# Mutations in a minibinder against an NlpC/P60 domain-containing protein

The target is an NlpC/P60 domain-containing protein from Bacillota.

Target sequence: MDQNEYKEKIETLIKKFKNVPFVHNGRSLEKGVDCLGFVVLFYKEFGIEVPDNDGKPIEKNWFKKDPERYIRGIQSLGKKAVSINELQPLDLVYFAISHNIITHTGIMIDNKRFVHMSPKSGFLVSKLERHWKRRFRGGIRLI

Starting binder sequence: SRDALLDEADRLLEAMMAYLDKNYGAMSEEVMDQAFSIVQMALDEVTEEVVQAQREFVAQYVLQ

Co-folded model of the target and the binder:
């Protein structure tokens, strides 16, 4: 698939998601999304079906119970692991924020920046540097 | 300076994360909620106010 075509679509989708609020277990552009819901809906626009776990409510400290459940589902797609130096737009990135367990994901929009949903701040564009670089645990190429 | 603030936030974040990893399950829910809130704010955007909250948490709970 043409990288320039993906770049234009990514920019359009950023505009679509930038005003979507964070809603725990949300799966709707109109009502809101959480971190997993954002990933599911964003990739759906590219025809990529990302597993949406069991849809059960996520409790505080959920990562202690089954911290890898949706990464497990994504890895089952047989996709290629990507090192930090090989990241490209649309690569899924994941981070260990607490207890050295993967608790957060984002989607690269170029080779430096990723988009994600924060429970405190909503939709964010962040640079893969400093603390995000330290917390980075891997990338997955889904296309 | 901005770089100095970012360097301090990085150090404080690592100290807070280490404390959370070591003391998870032993700390009160209120302390845990406070720590996660400050950590999330520091991950989202480093500001003077966030770094001050980090300093206070580290002084009160990590360095005691």
């Amino acid at each position: 698939m043409d990288q320039n075509e993906y770049k234009e679509k990514i920019e359009t989708l950023i505009k679509k998601f930038k005003n979507v609020p964070f809603v725990h277990n949300g799966r709707s552009l109109e009502k809101g999304v959480d971190c997993l819901g954002f990933v599911v809906l964003f990739y759906k626009e590219f025809g990529i079906e990302v597993p949406d776990n069991d849809g059960k409510p996520i409790e505080k400290n959920w990562f202690k119970k089954d911290p890898e459940r949706y990464i497990r589902g994504i890895q089952s797609l047989g996709k290629k692991a990507v090192s930090i130096n090989e990241l490209q737009p649309l690569d899924l990135v994941y981070f260990a924020i607490s207890h050295n367990i993967i608790t957060h994901t984002g989607i690269m929009i170029d080779n430096k920046r990723f988009v994600h949903m924060s429970p405190k701040s909503g939709f964010l564009v962040s640079k893969l540097e400093r603390h995000w670089k330290r917390r980075f645990r891997g990338g997955i190429r889904l296309i | 300076s901005r770089d100095a603030l970012l360097d301090e936030a990085d150090r404080l974040l690592e100290a807070m994360m280490a404390y959370l990893d070591k003391n998870y399950g032993a700390m009160s829910e209120e302390v845990m909620d406070q720590a996660f809130s400050i950590v999330q704010m520091a991950l989202d955007e480093v500001t003077e106010e966030v770094v001050q909250a980090q300093r206070e948490f580290v002084a009160q709970y990590v360095l005691q």

All structures and outcomes here are computed predictions, and none has been confirmed by experiment.

## E14->D

With the binder mutation E14->D, binding to the target is predicted to persist unchanged. On helix 1, the glutamate only grazes target R134, whereas aspartate forms a salt bridge with it, to no evident benefit. The parent, meaning the best design so far, remains the starting sequence.

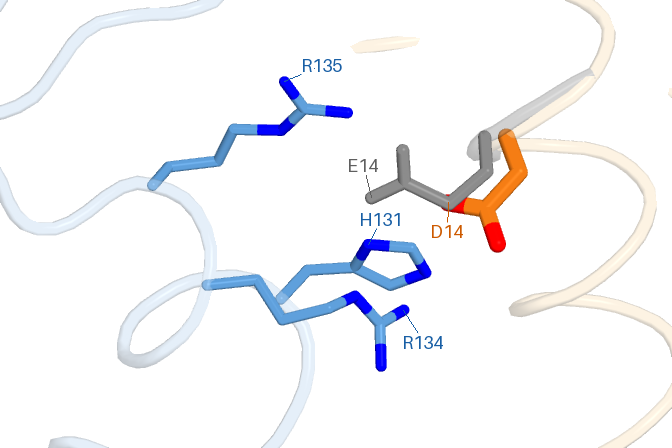
E14->D beside target H131, R134 and R135, with the old side chain gray, the new one orange and target residues blue. In every panel, a dashed line is a polar contact in that particular model; some don't hold up in repeat predictions, and the text doesn't count them.

## D44->L

For D44->L, predicted binding is lower. The parent's D44, on helix 2, hydrogen-bonds to target S118 and S121 and rests against S121 and L124. The candidate has no reliable placement on the target, plausibly because a leucine side chain cannot accept hydrogen bonds from the serines. D44 stays.

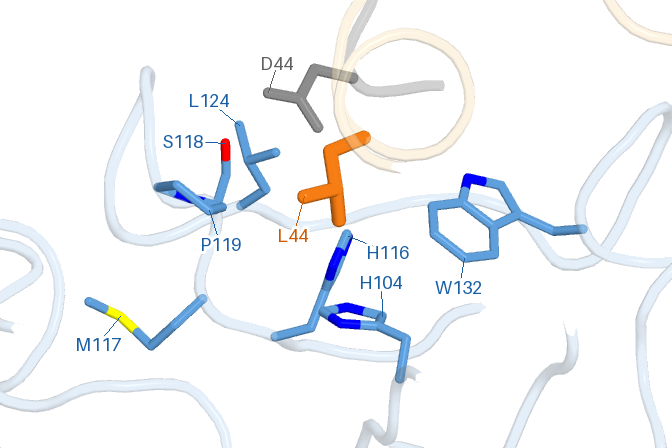
D44->L among target H104, H116, M117, S118, P119, L124 and W132.

## D10->Y and Q40->E

After D10->Y and Q40->E, the binder is expected to bind far more loosely. In the parent, D10 on helix 1 forms a salt bridge with target R130, and Q40 on helix 2 lies against target P119 and K120. The candidate's bound arrangement is uncertain, and either mutation could be responsible. Neither is kept.

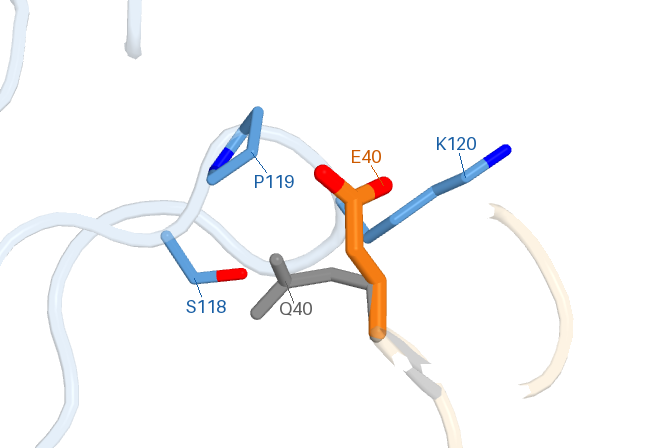
Q40->E near target S118, P119 and K120, with the candidate laid onto the parent's pose.

## M41->S

For the M41->S variant, the interface is predicted to bind better. The methionine on helix 2 has no lasting target contact, while the small serine hydrogen-bonds to target K120, which may explain the gain. Elsewhere, binder D3 pairs with target R130, and binder M17 shifts from target R135 to S98, which binder F36 releases. This candidate becomes the parent.

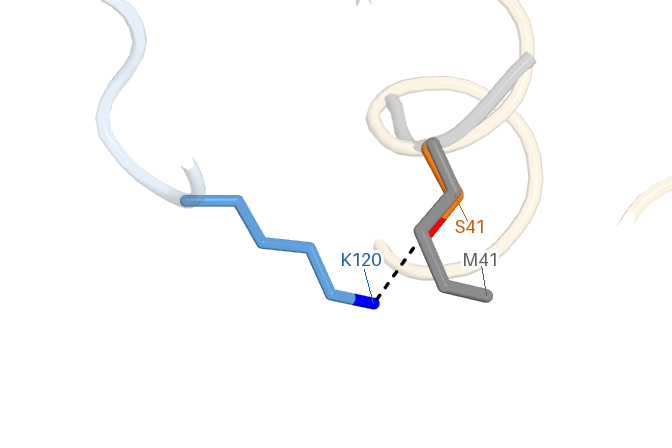
M41->S beside target K120.

## D10->Q

Should D10->Q be made, recognition of the target is expected to deteriorate sharply. Glutamine remains polar but cannot reproduce the aspartate's salt bridge with target R130, and no dependable bound arrangement emerges. The negative charge appears important, consistent with the earlier candidate containing D10->Y. D10 is retained.

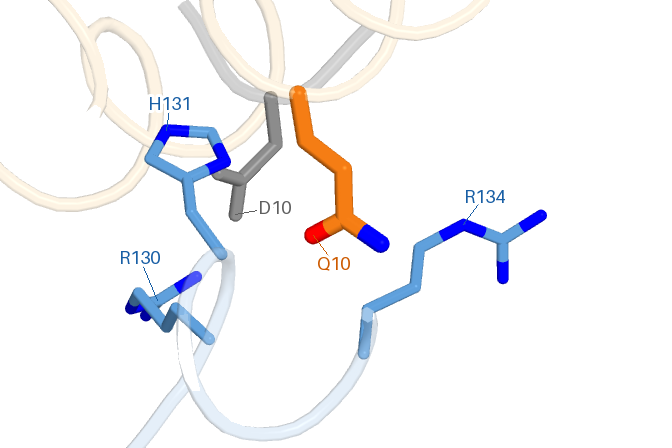
D10->Q near target R130, H131 and R134.

## L20->Y

L20->Y renders the binder more potent in predicted binding. Leucine at this helix 1 position makes no persistent contact, but tyrosine reaches target S98 and H99, probably giving them a broader surface to rest on. Binder D10 also settles against target R130. Y20 joins S41 in the parent.

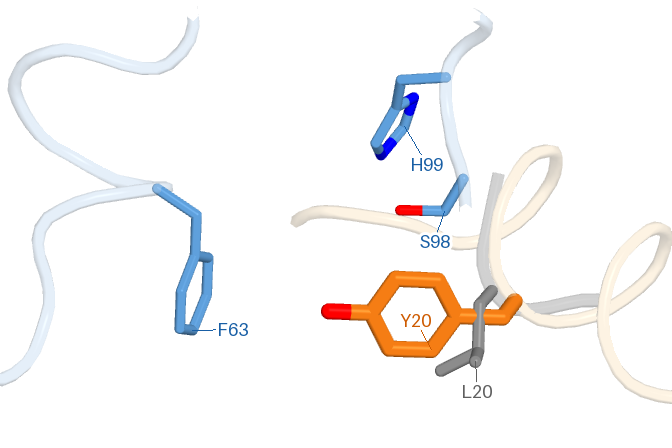
L20->Y near target F63, S98 and H99.

## D3->E

For the D3->E variant, modelled binding stays about as it is. Both acids, near the start of helix 1, merely brush target R130, so the extra length seems to offer nothing. The parent keeps D3.

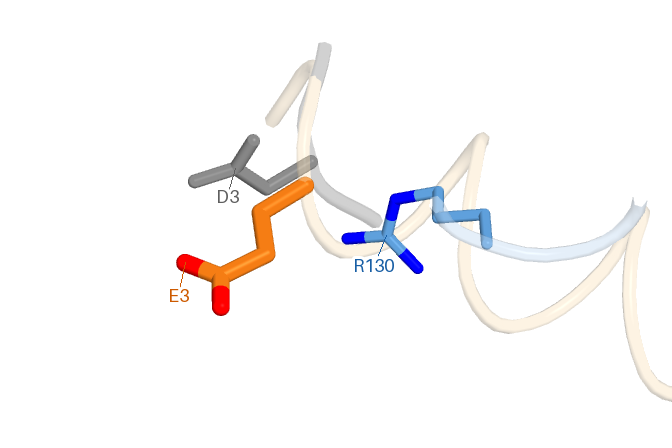
D3->E beside target R130.

## Q40->F

For Q40->F, computed binding is lower. The parent's glutamine hydrogen-bonds to target S118 and touches P119 and K120. Phenylalanine keeps P119 and reaches target I97 and H104, but gives up S118 and K120.

Among other shifts, binder Y24 leaves target H99, binder S37 loses a backbone hydrogen bond with target K120, and binder D10 moves its packing from target R130 to H131. The new hydrophobic contact apparently fails to repay these losses, and the mutation is dropped.

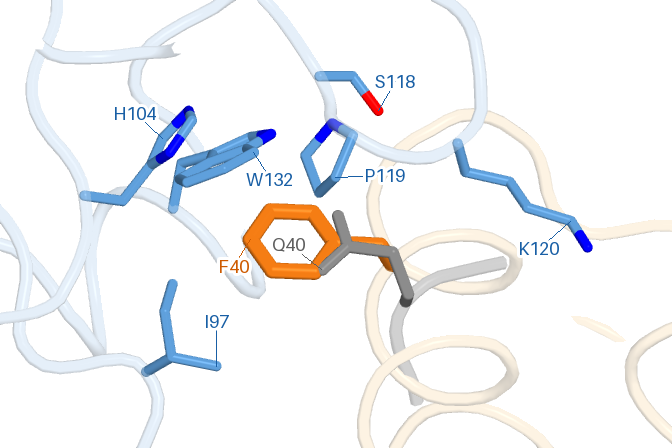
Q40->F among target I97, H104, S118, P119, K120 and W132.

## Y24->L

After Y24->L, the binder is predicted to hold the target more loosely. The helix 1 tyrosine lies against target H99, while leucine touches target F63 and K64 as well as H99. These contacts do not explain the decline. Y24 stays.

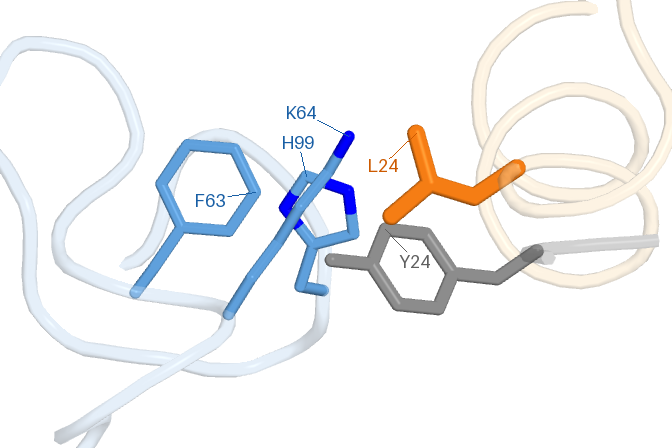
Y24->L near target F63, K64 and H99.

## L6->F and E14->D

With L6->F and E14->D, both on helix 1, the modelled interface binds worse. Either residue at position 6 leans on target R130. In this parent, E14 forms salt bridges with target R134 and R135; aspartate keeps them but loses the packing against R134. Binder D10 also stops packing against R130.

The earlier neutral result for E14->D casts suspicion on phenylalanine, but E14 is more engaged in this parent, so the cause remains open. Both mutations are set aside.

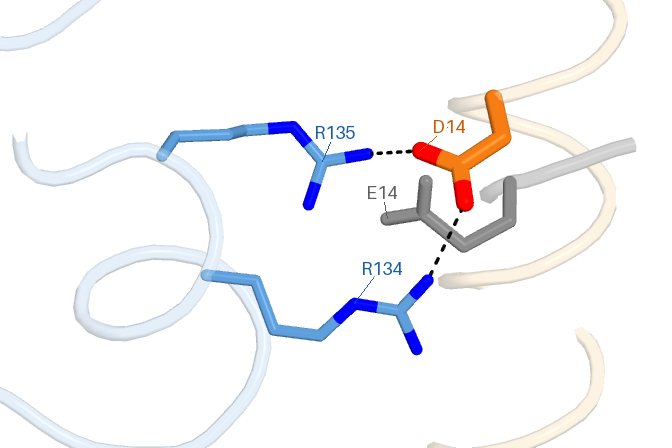
E14->D beside target R134 and R135.

## Q40->W

Should Q40->W be made, recognition of the target is predicted to improve. Tryptophan gives up the glutamine's hydrogen bond to target S118, yet stays against S118, P119 and K120 while reaching target I97, H104 and W132. Its larger ring system seems to fill a site that phenylalanine covers only partly.

Binder D44 gains a hydrogen bond to the backbone of target S121, and binder Y24 and F36 meet target F63 and P119, respectively. Although binder S37 and S41 lose hydrogen bonds with K120, W40 is carried forward.

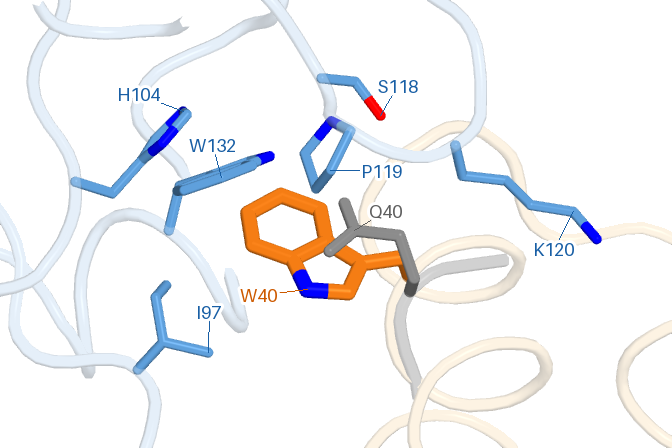
Q40->W among target I97, H104, S118, P119, K120 and W132.

## D3->E alongside W40

On the new parent, D3->E leaves predicted binding neither stronger nor weaker. Once again, both side chains only skim target R130, suggesting a peripheral position. D3 remains.

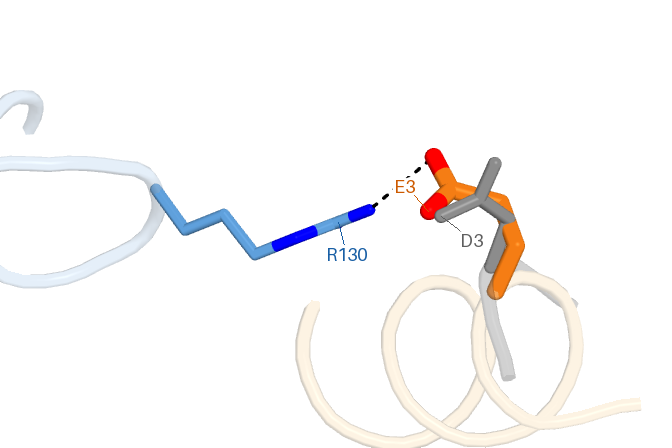
D3->E next to target R130.

## M32->R and F36->M

For the variant combining M32->R and F36->M on helix 2, predicted binding improves. M32 has no stable target contact, and arginine puts a positive charge near the similarly charged target K64. F36 rests on target P119, whereas methionine scarcely reaches target I97. The contacts do not account for the gain, and neither mutation can be credited alone. Both enter the parent.

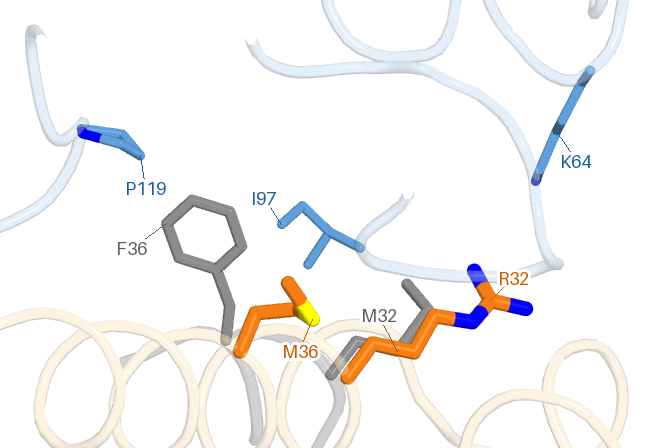
F36->M and M32->R near target K64, I97 and P119.

## D21->Y

For D21->Y, predicted binding is much lower. The helix 1 aspartate sits against target S98 and H99 and hydrogen-bonds to the H99 backbone. Tyrosine instead meets target F63 and I101.

Further along the helix, binder D10 trades target R130 for R134 and R135, and binder L13 leaves target H131. Replacing a compact hydrogen-bond acceptor with a bulky ring appears to displace the helix. D21 is kept.

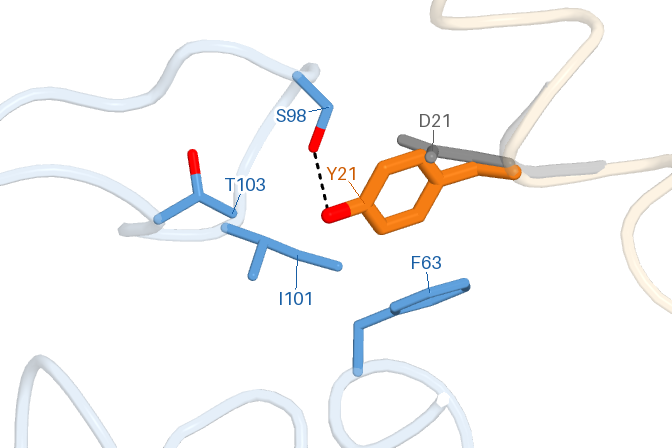
D21->Y near target F63, S98, I101 and T103, with the parent laid onto the candidate's pose.

## Y20->Q

After Y20->Q, the binder is expected to hold the target less tightly. Glutamine, like the original leucine, fails to sustain the tyrosine's contacts with target S98 and H99, and neighbouring binder D21 loses its packing against them too. The ring seems to help seat this part of the helix, and Y20 stays.

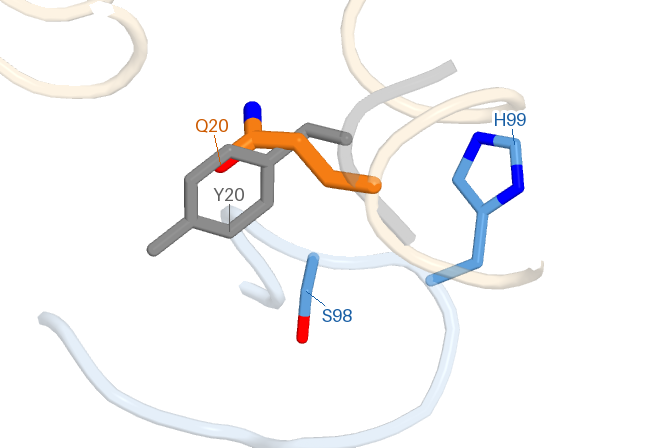
Y20->Q beside target S98 and H99.

## R32->W

For the R32->W variant, the interface is computed to bind worse. Tryptophan removes the like charge near target K64 and rests against target F63. Both changes look favorable, so the local contacts leave this outcome unexplained. Elsewhere, binder D10 and L43 lose their packing against target R130 and W132, respectively, which may contribute. The parent keeps R32.

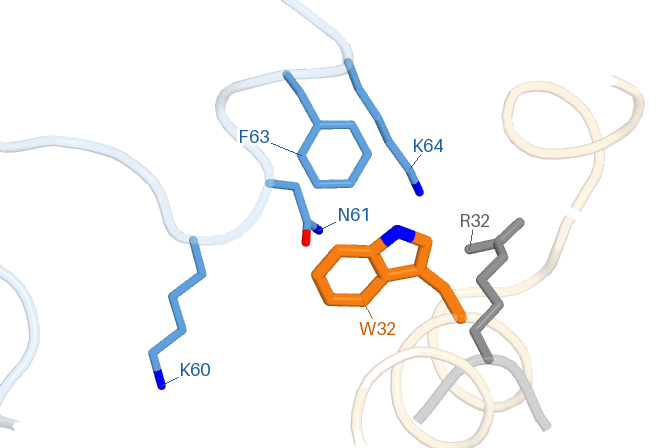
R32->W near target K60, N61, F63 and K64.

## Y24->A

Should Y24->A be made, recognition is expected to continue essentially unaltered. The parent's tyrosine lies against target F63, K64 and H99, while alanine only grazes H99. That packing therefore appears dispensable here, and loss of the ring alone is unlikely to explain the earlier leucine result. The parent is unchanged.

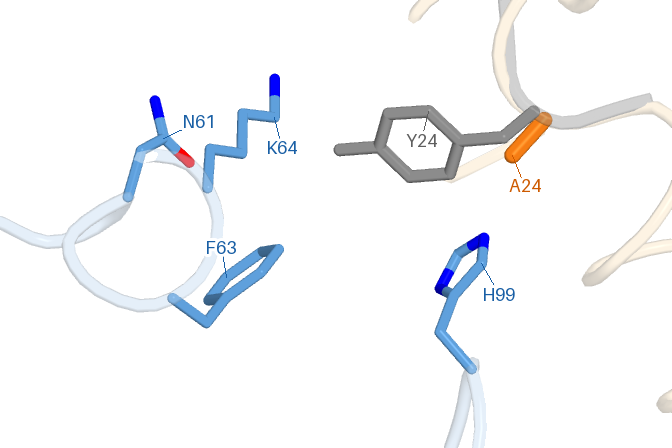
Y24->A near target N61, F63, K64 and H99.

## The resulting design

The best design overall carries L20->Y, M32->R, F36->M, Q40->W and M41->S. It is predicted to bind far better than the starting binder, and its interface is modelled with confidence.

Final binder sequence: SRDALLDEADRLLEAMMAYYDKNYGAMSEEVRDQAMSIVWSALDEVTEEVVQAQREFVAQYVLQ

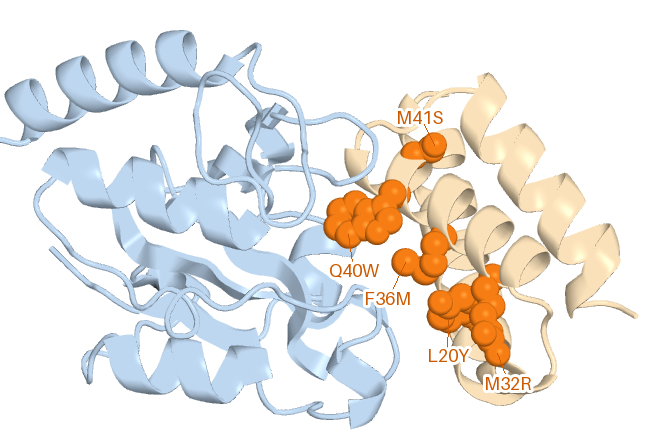
The whole final complex, with the target pale blue, the binder pale orange and side chains that differ from the start as orange spheres.

## What the target wants from a binder

On helix 1, the predictions favor acidic side chains facing the target's arginines. Binder D10 at target R130 is the best supported, with binder D7 also pairing there and binder E14 meeting target R134 and R135. At the target's S98 and H99, they favor an aromatic residue at binder position 20 beside a compact hydrogen-bond acceptor at 21.

On helix 2, they favor tryptophan at 40, spanning target I97, H104, P119, K120 and W132, serine at 41 beside target K120, and aspartate at 44 for target S118 and S121. Binder L43 adds hydrophobic contact with target I97 and W132, though it is untested. Binder R32 and M36 are favored as a pair, for reasons that remain unclear.

The predictions argue against removing the charge at binder position 10, placing a bulky ring at 21 or making 44 hydrophobic. They also disfavor Q20, L24, W32 and F40 in the binder. The last three all gain hydrophobic contacts yet lower predicted binding, so a new contact is best judged by how the whole interface responds.